Substitutions in a nanobody designed against thiamine-phosphate synthase

The target was thiamine-phosphate synthase from Staphylococcaceae: MNKNILRLYLIAASSSFENPLKDLETAFKSGVTCFQLREKGDNIKSGQELLDFALEVKALCKKYAVTFIVNDNAELAESVEADGIHIGQDDVKPELLPEYFSDKIIGLSVGNLNELKKSSLDRVSYLGIGPVYSTLSKADAGEAIGTEGLKEVVQQTALPTAAIGGITEKNYKDCLESGADGICVISAITGSDNIEQTVTALLQ

The starting design was a 115-residue nanobody: QVQLQESGGGLVQPGGSLRLSCAASGSSVSILIMGWYRQPPGKQREWVATIGINGRISYADSVKGRFAISRDNAKNTVYLQMNDLKPEDTAVYYCNARLGGDESWGQGTQVTVSS

The predicted pose of the binder on its target:
């Protein structure tokens, strides 16, 4: 996998923006390189409504050359022909994913060195490492590991890496200096008053 | 701020090839989302191809397999290689560059595919 895909990795749900398709288009047009649809939390879509939304997101990703990842939901990812799937430590293991994913991007969350050591990585394309800083954006986030914890995991893998958790315009460079290939953000963009300006700043 | 100048258009027979160039100034193409769009006679401008800042390439279905976008950072130029050209590829072709909210368009170059 080309590690430059991870340079600026946005995670959001349909409910993360007031006008999700317009706001996602602004983010993609401004330079987001990878997008994960993570439909969790409050006011989420399901069924046909989720499928229709994901298809519209897929079309935007294609138009702006954004890699499209679906969180956890293998059936949705296959149905919309996503570029890949992202899974956590408590999700289905990479080797058990349907045949559709045999040539797709598979991302795995790791929160520390112990999780890295216990993980089966043969089919994994990239790691999401965190949370680096304290965050409320994911209700199931573990304890923050800091840039030293990030660096420790990065040094023990040859896989492409994206840092995640509490990353902002003020601290993202420390993640890259720790050896991460990219940064992954949620609220820094979804809570931004000026998405275009925020994306531009995060790409400096 | 980014200035774009297309070149390489012309008249070509069906099945022929052309290579369009888009020279950029004011910013490096390596940090821009670069794209090609086209406006067929009497129709709205439509997307053709994109190369992202991560190097990811995408094509409209109508040109996939026949067209190739590429980037030369040393020349600060983006190309569109167009092979197996068809009459329906006749259009004014526009280069597009994006960085944050800044969007720039070239003036366009005419491609005419006719026997």
């Amino acid at each position: 996998m080309n590690k430059n895909i991870l340079r600026l990795y946005l995670i959001a749900a349909s409910s993360s923006f007031e006008n999700p398709l317009k706001d996602l288009e602004t983010a993609f047009k401004s330079g987001v390189t990878c997008f994960q649809l993570r439909e969790k939390g409050d006011n989420i879509k399901s069924g046909q409504e989720l499928l229709d939304f994901a298809l519209e997101v897929k079309a935007l990703c294609k138009k702006y050359a954004v890699t499209f990842i679906v969180n956890d939901n293998a059936e949705l990812a296959e149905s919309v022909e996503a570029d890949g799937i992202h899974i956590g430590q408590d999700d289905v293991k990479p080797e058990l994913l349907p045949e559709y994913f045999s040539d797709k991007i598979i991302g795995l969350s790791v929160g520390n060195l112990n999780e890295l050591k216990k993980s089966s990585l043969d089919r994994v394309s990239y790691l999401g490492i965190g949370p680096v800083y304290s965050t409320l954006s994911k209700a199931d986030a573990g304890e923050a590991i800091g840039t030293e914890g990030l660096k420790e995991v990065v040094q023990q893998t040859a896989l492409p890496t994206a840092a995640i958790g509490g990353i902002t315009e003020k601290n993202y460079k420390d993640c890259l200096e720790s050896g991460a290939d990219g940064i992954c953000v949620i609220s820094a963009i979804t809570g931004s008053d000026n998405i275009e300006q925020t994306v531009t700043a995060l790409l400096q | 701020q980014v200035q774009l100048q297309e070149s390489g258009g012309g008249l070509v027979q069906p099945g022929g090839s052309l290579r369009l160039s888009c020279a950029a100034s004011g910013s490096s193409v390596s940090i821009l989302i670069m794209g090609w769009y086209r406006q067929p006679p009497g129709k709205q401008r439509e997307w053709v191809a994109t190369i992202g800042i991560n190097g990811r390439i995408s094509y409209a279905d109508s040109v996939k397999g026949r067209f190739a976008i590429s980037r030369d950072n040393a020349k600060n130029t983006v190309y569109l290689q167009m092979n197996d050209l068809k009459p329906e590829d006749t259009a004014v072709y526009y280069c597009n560059a994006r960085l944050g909210g800044d969007e720039s368009w070239g003036q366009g170059t005419q491609v005419t595919v006719s026997s």

Residues are numbered sequentially along each chain, not by an antibody scheme. All structures, and all gains, losses and ties described here, were computed rather than measured.

The binder's CDR2 lay across two target segments, with I53 and N54 against T33, and T50, R56 and S58 along K62 to T67. Framework W47 rested on the target's K62 and K63, while framework D61 formed a salt bridge with K62. In CDR3, R98 and E103 both met the target's K29, and the backbone of G101 hydrogen-bonded to the target's E196.

1. I57→T in CDR2 ranked worse than the starting design. I57 had no consistent contact with the target, yet the variant could not be placed reliably, a result the contacts did not explain.

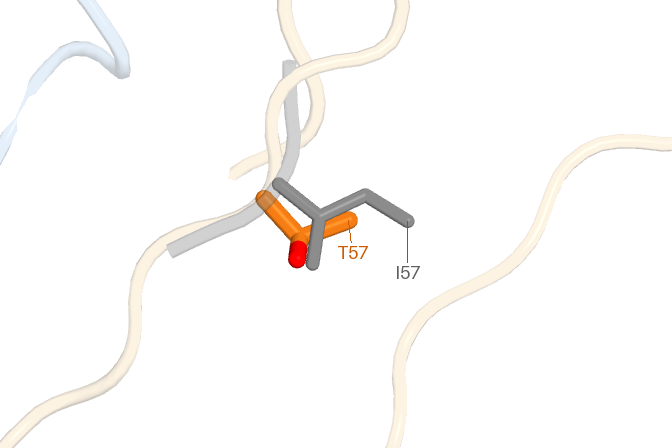
I57→T, with no target residue near enough to draw; close-ups show old side chains in gray, new ones in orange and target residues in blue. The close-ups each come from a single predicted structure, whose polar contacts are dashed; the text counts only contacts that most of the models share.

2. G52→L in CDR2, with G100→A and E103→D in CDR3, was predicted to be strongly deleterious. The glycines had only grazed the target, whereas E103 had paired with its K29. Added bulk or a shorter acidic side chain may have left the binding mode uncertain, but their effects could not be separated.

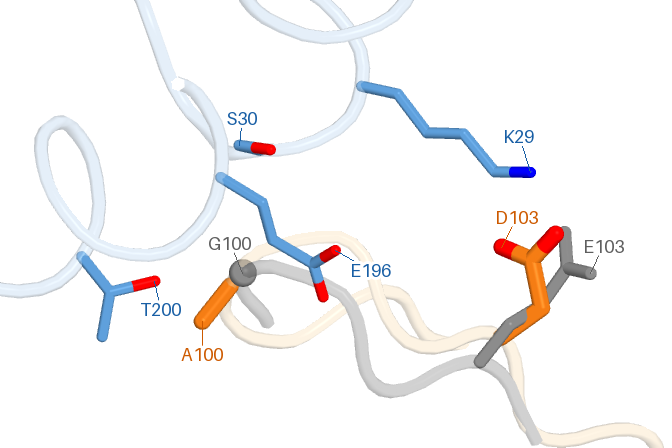
G100→A and E103→D, laid onto the earlier pose, beside target K29, S30, E196 and T200.

3. With E103→V alone, predicted affinity decreased sharply. Valine cannot form a salt bridge with the target's K29, which may have mattered in this background, and no dependable pose emerged.

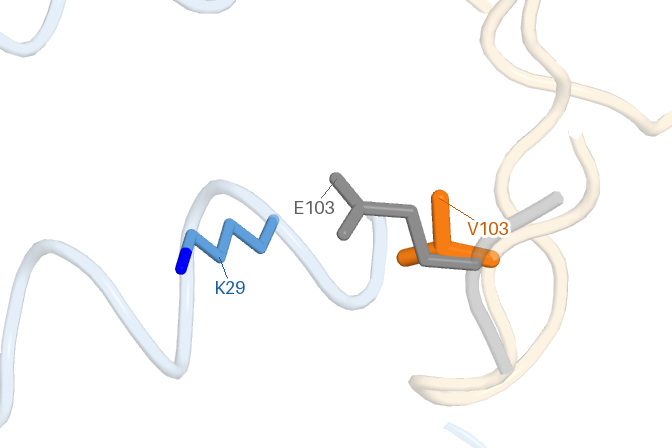
E103→V beside target K29.

4. G101→S in CDR3 ranked far better and became the best design so far. Serine lay against the target's E196, and its backbone hydrogen bond now went to T200. A small polar side chain plausibly seated the loop more snugly. The E103 salt bridge disappeared, so that pair was not essential to a good rank.

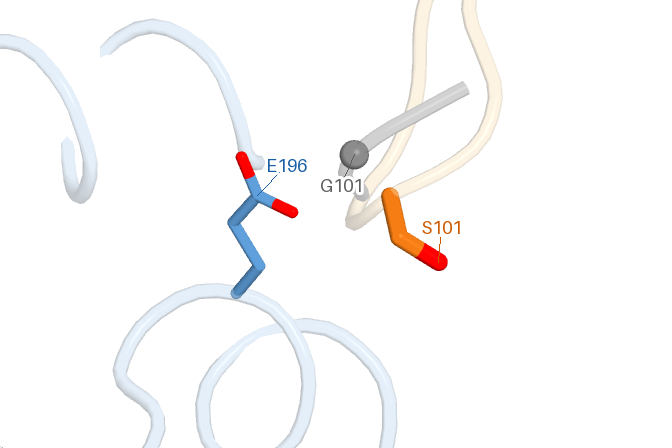
G101→S beside target E196.

5. G100→A was predicted to destabilize the complex greatly. In the best design so far, G100 made a backbone-to-backbone hydrogen bond with the target's S30. Alanine left the placement unresolved, perhaps because this bond relied on a conformation easier for glycine.

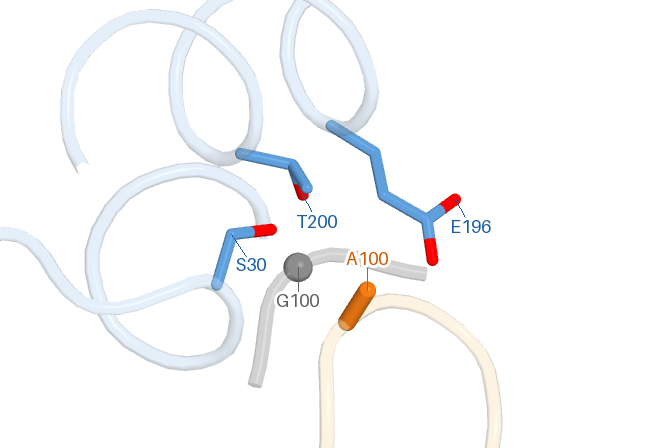
G100→A beside target S30, E196 and T200.

6. G100→N also ranked far worse. No convincing complex formed in the model, suggesting that a polar side chain was no replacement for glycine's close backbone approach to the target's S30.

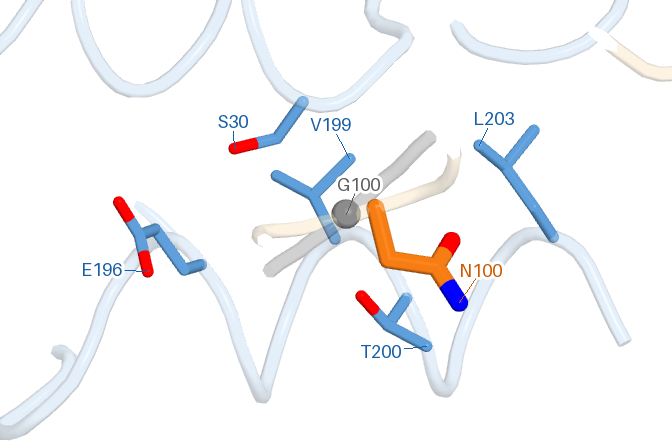
G100→N, laid onto the earlier pose, beside target S30, E196, T200 and L203.

7. Combining G52→S and I53→V in CDR2 with L99→N in CDR3 greatly decreased predicted affinity. I53 had rested on the target's T33 and L99 on its L203, while G52 skimmed A65. Reduced hydrophobic contact could account for the uncertain pose, though no substitution was isolated.

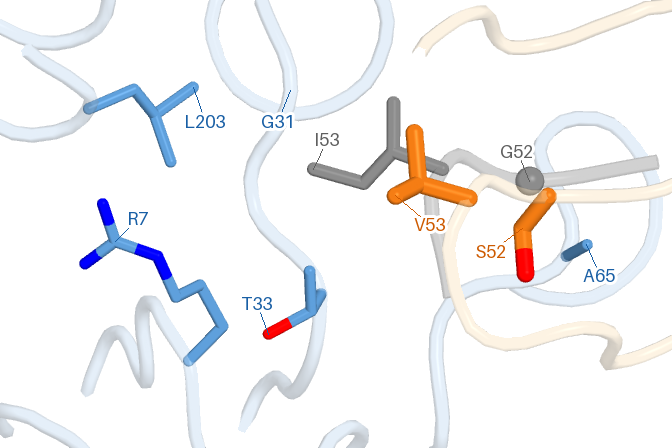
I53→V and G52→S beside target R7, G31, T33, A65 and L203.

8. I53→Y was predicted to be deleterious. Tyrosine kept the contact with the target's T33 and the E103 salt bridge returned, but the binder's R56 left the target's T67. The larger ring may have shifted CDR2 without adding a partner of its own.

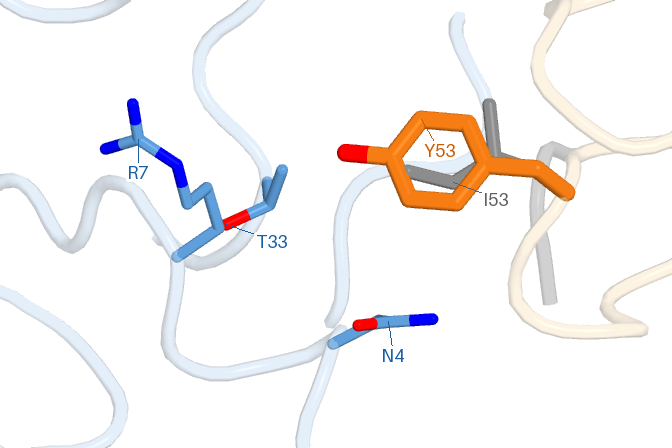
I53→Y, with the old binder laid onto the new pose, beside target N4, R7 and T33.

9. The variant with I33→H in CDR1 and N54→H and S58→V in CDR2 ranked far worse, and its position was poorly defined. I33 had lightly touched target residues 28 to 31, and N54 had met N2 and N4. S58 had hydrogen-bonded to the target's K62 backbone, which valine's side chain cannot do, making this one possible cause among several.

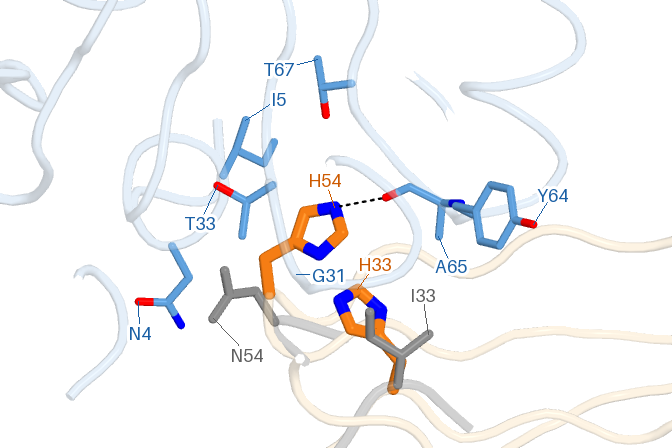
N54→H and I33→H beside target N4, I5, G31, T33, Y64 and A65.

10. R98→E, G100→Y and S101→H, all in CDR3, together decreased predicted affinity. E98 stayed against the target's K29, removing a like-charge pairing. Y100 reached the target's T200 and L203, and H101 still touched E196, but the backbone hydrogen bonds at both positions were gone. New contacts elsewhere, including binder Y37 with target K63, apparently did not compensate. A large residue could nevertheless be accommodated at 100 in this combination.

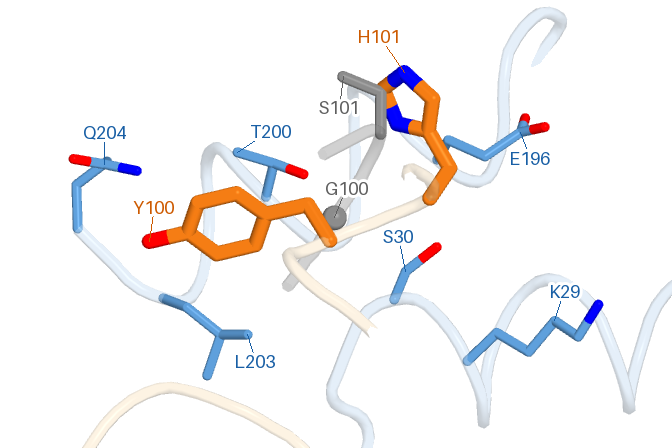
G100→Y and S101→H beside target K29, S30, E196, T200 and L203.

11. R56→L in CDR2 was predicted to be neutral and was not kept. Leucine gave up the salt bridge with the target's D83 and the contact with T67, lying instead against A65 and V66. The charge pair seemed replaceable by nonpolar contact.

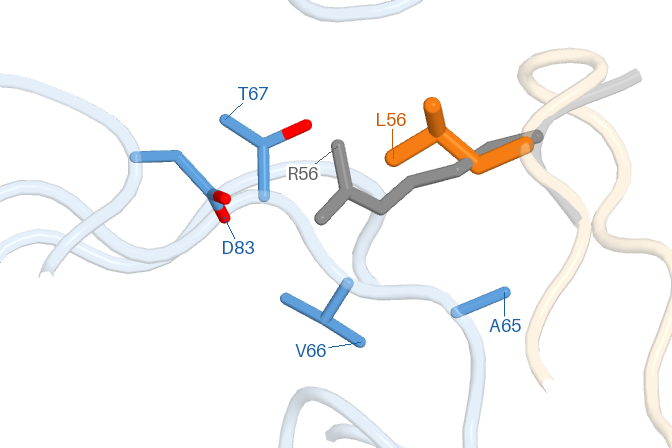
R56→L beside target A65, V66, T67 and D83.

12. T50→Y and N54→T in CDR2, with G100→S, were predicted to destabilize the complex severely. T50 had hydrogen-bonded to the target's K63 backbone and fitted against Y64 and A65, where tyrosine may have been too large. The contacts of N54 and G100 were also at stake, and without a reliable pose the cause remained open.

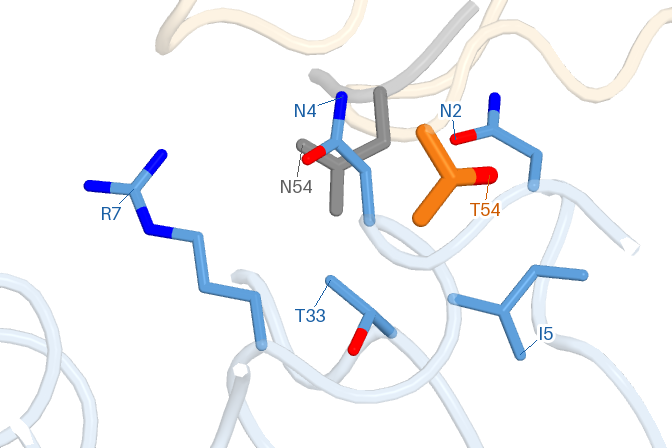
N54→T beside target N2, N4, I5, R7 and T33.

13. Predicted affinity decreased markedly with I33→M in CDR1 plus S58→Y and Y59→Q in CDR2. I33 and Y59 had made only glancing contacts. Replacing the small hydroxyl-bearing S58 at the target's K62 backbone was a plausible, unproven reason why the model found no settled arrangement.

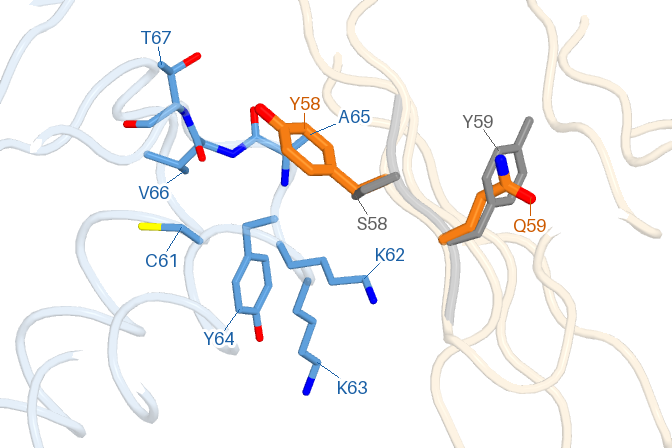
S58→Y and Y59→Q, laid onto the earlier pose, beside target residues C61 to T67.

14. R56→N was predicted to be strongly beneficial and joined G101→S in the best design so far. Asparagine exchanged the salt bridge with the target's D83 for hydrogen bonds to the A65 backbone and T67, although the binder's N54 and S101 lost some packing. Since leucine had only matched arginine, the gain probably came from a short amide able to bond with this loop and the adjoining strand.

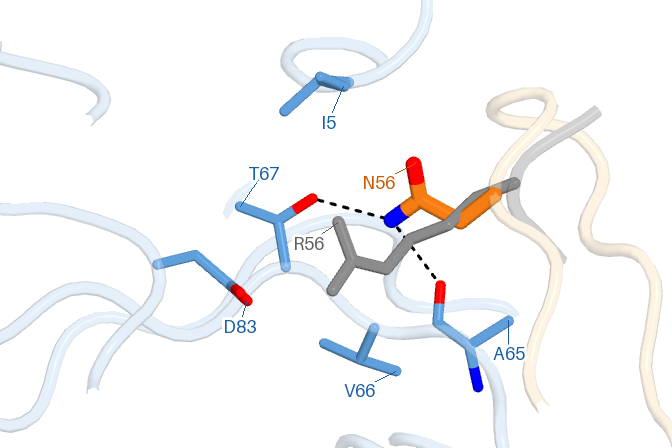
R56→N beside target I5, A65, V66, T67 and D83.

15. I53→P ranked far worse. Isoleucine had leaned on the target's T33, and with proline the binding geometry became doubtful. Its ring restricts the backbone and removes an amide hydrogen, which may have distorted CDR2.

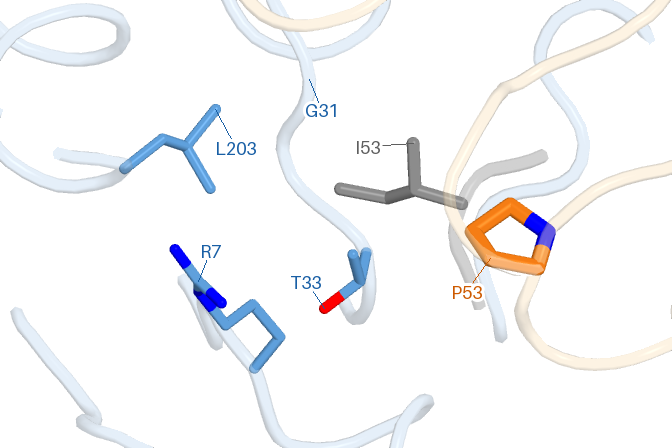
I53→P beside target R7, G31, T33 and L203.

16. G100→N, now alongside N56, was again predicted to be strongly deleterious. Glycine's backbone bond with the target's S30 gave way to an unresolved pose, so the improved CDR2 did not rescue this CDR3 substitution.

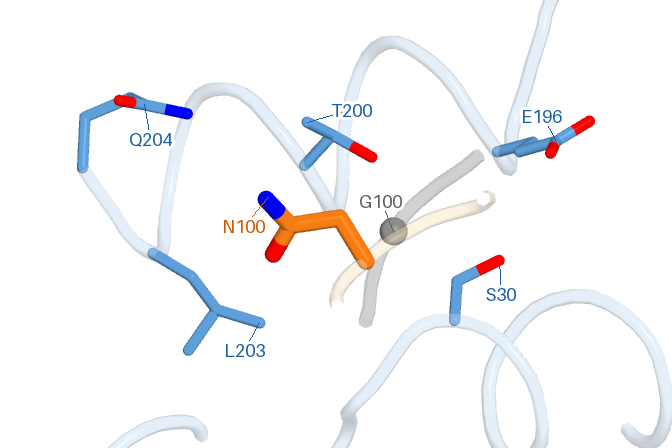
G100→N beside target S30, E196, T200, L203 and Q204.

17. G52→A and I57→T in CDR2, with R98→V in CDR3, increased predicted affinity, and all three were carried forward. A52 and T57 only brushed the target near A65. V98 lost arginine's hydrogen bond to the target's K29 backbone but kept contact with that lysine, without a competing positive charge. The binder's I33 also settled against K29 and N54 bonded to the target's N4 backbone, while I53 left T33. I57→T had ranked worse alone, so its own contribution was unclear.

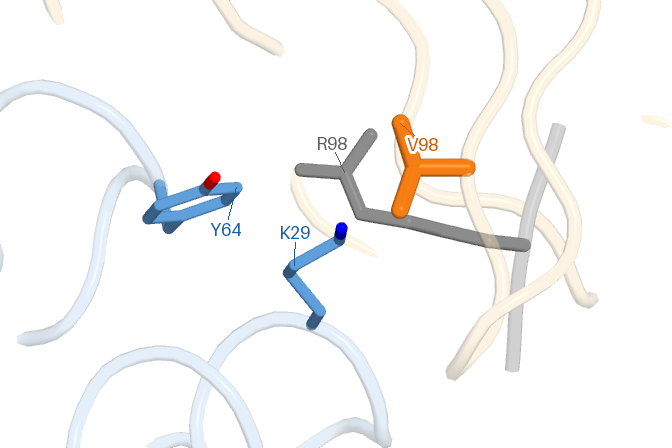
R98→V beside target K29 and Y64.

18. The reversion V98→R ranked far worse, and the complex could no longer be modelled with confidence. This isolated valine as important alongside A52 and T57, possibly because it met the target's K29 without repulsion. Earlier designs had held a pose with arginine, so the penalty seemed to depend on its surroundings.

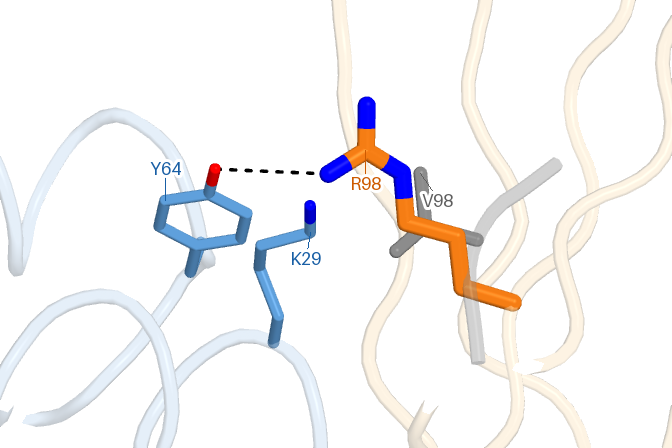
V98→R beside target K29 and Y64.

The best design overall was variant 17, which carried G52→A, R56→N, I57→T, R98→V and G101→S. It ranked far better than the start and had a confidently predicted interface.

Its sequence was: QVQLQESGGGLVQPGGSLRLSCAASGSSVSILIMGWYRQPPGKQREWVATIAINGNTSYADSVKGRFAISRDNAKNTVYLQMNDLKPEDTAVYYCNAVLGSDESWGQGTQVTVSS

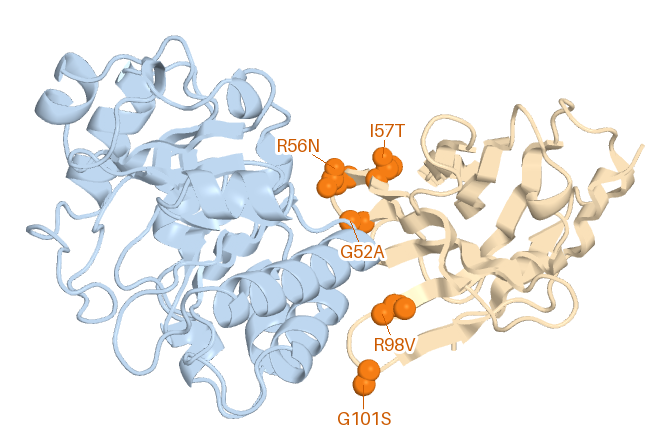
The final complex, with the target in pale blue, the binder in pale orange and side chains that differ from the start as orange spheres.

Against this target, the predictions favored short polar side chains that reach exposed backbone. The binder's T50, S58 and N56 hydrogen-bonded to the target's K63, K62 and A65 backbones, respectively, and N54 to that of N4. Asparagine at 56 had the clearest support, outranking both a charged and a hydrophobic residue. Framework W47 and D61 supplied packing and an opposite charge at the target's K62, though neither was varied.

In CDR3, the predictions favored a compact nonpolar valine at 98, sharing the target's K29 with the binder's I33. They also favored glycine at 100, whose backbone bonded to K29 in the final model, and serine at 101, which hydrogen-bonded to the target's E196.

The predictions disfavored replacing G100, putting proline or tyrosine at 53, and restoring arginine at 98 in the final design. Valine at 103 also ranked poorly, even though the final interface lacked the E103 salt bridge. Substitutions at 33, 50, 54 and 58 appeared only in combinations that ranked worse, so they call for caution without being individually ruled out.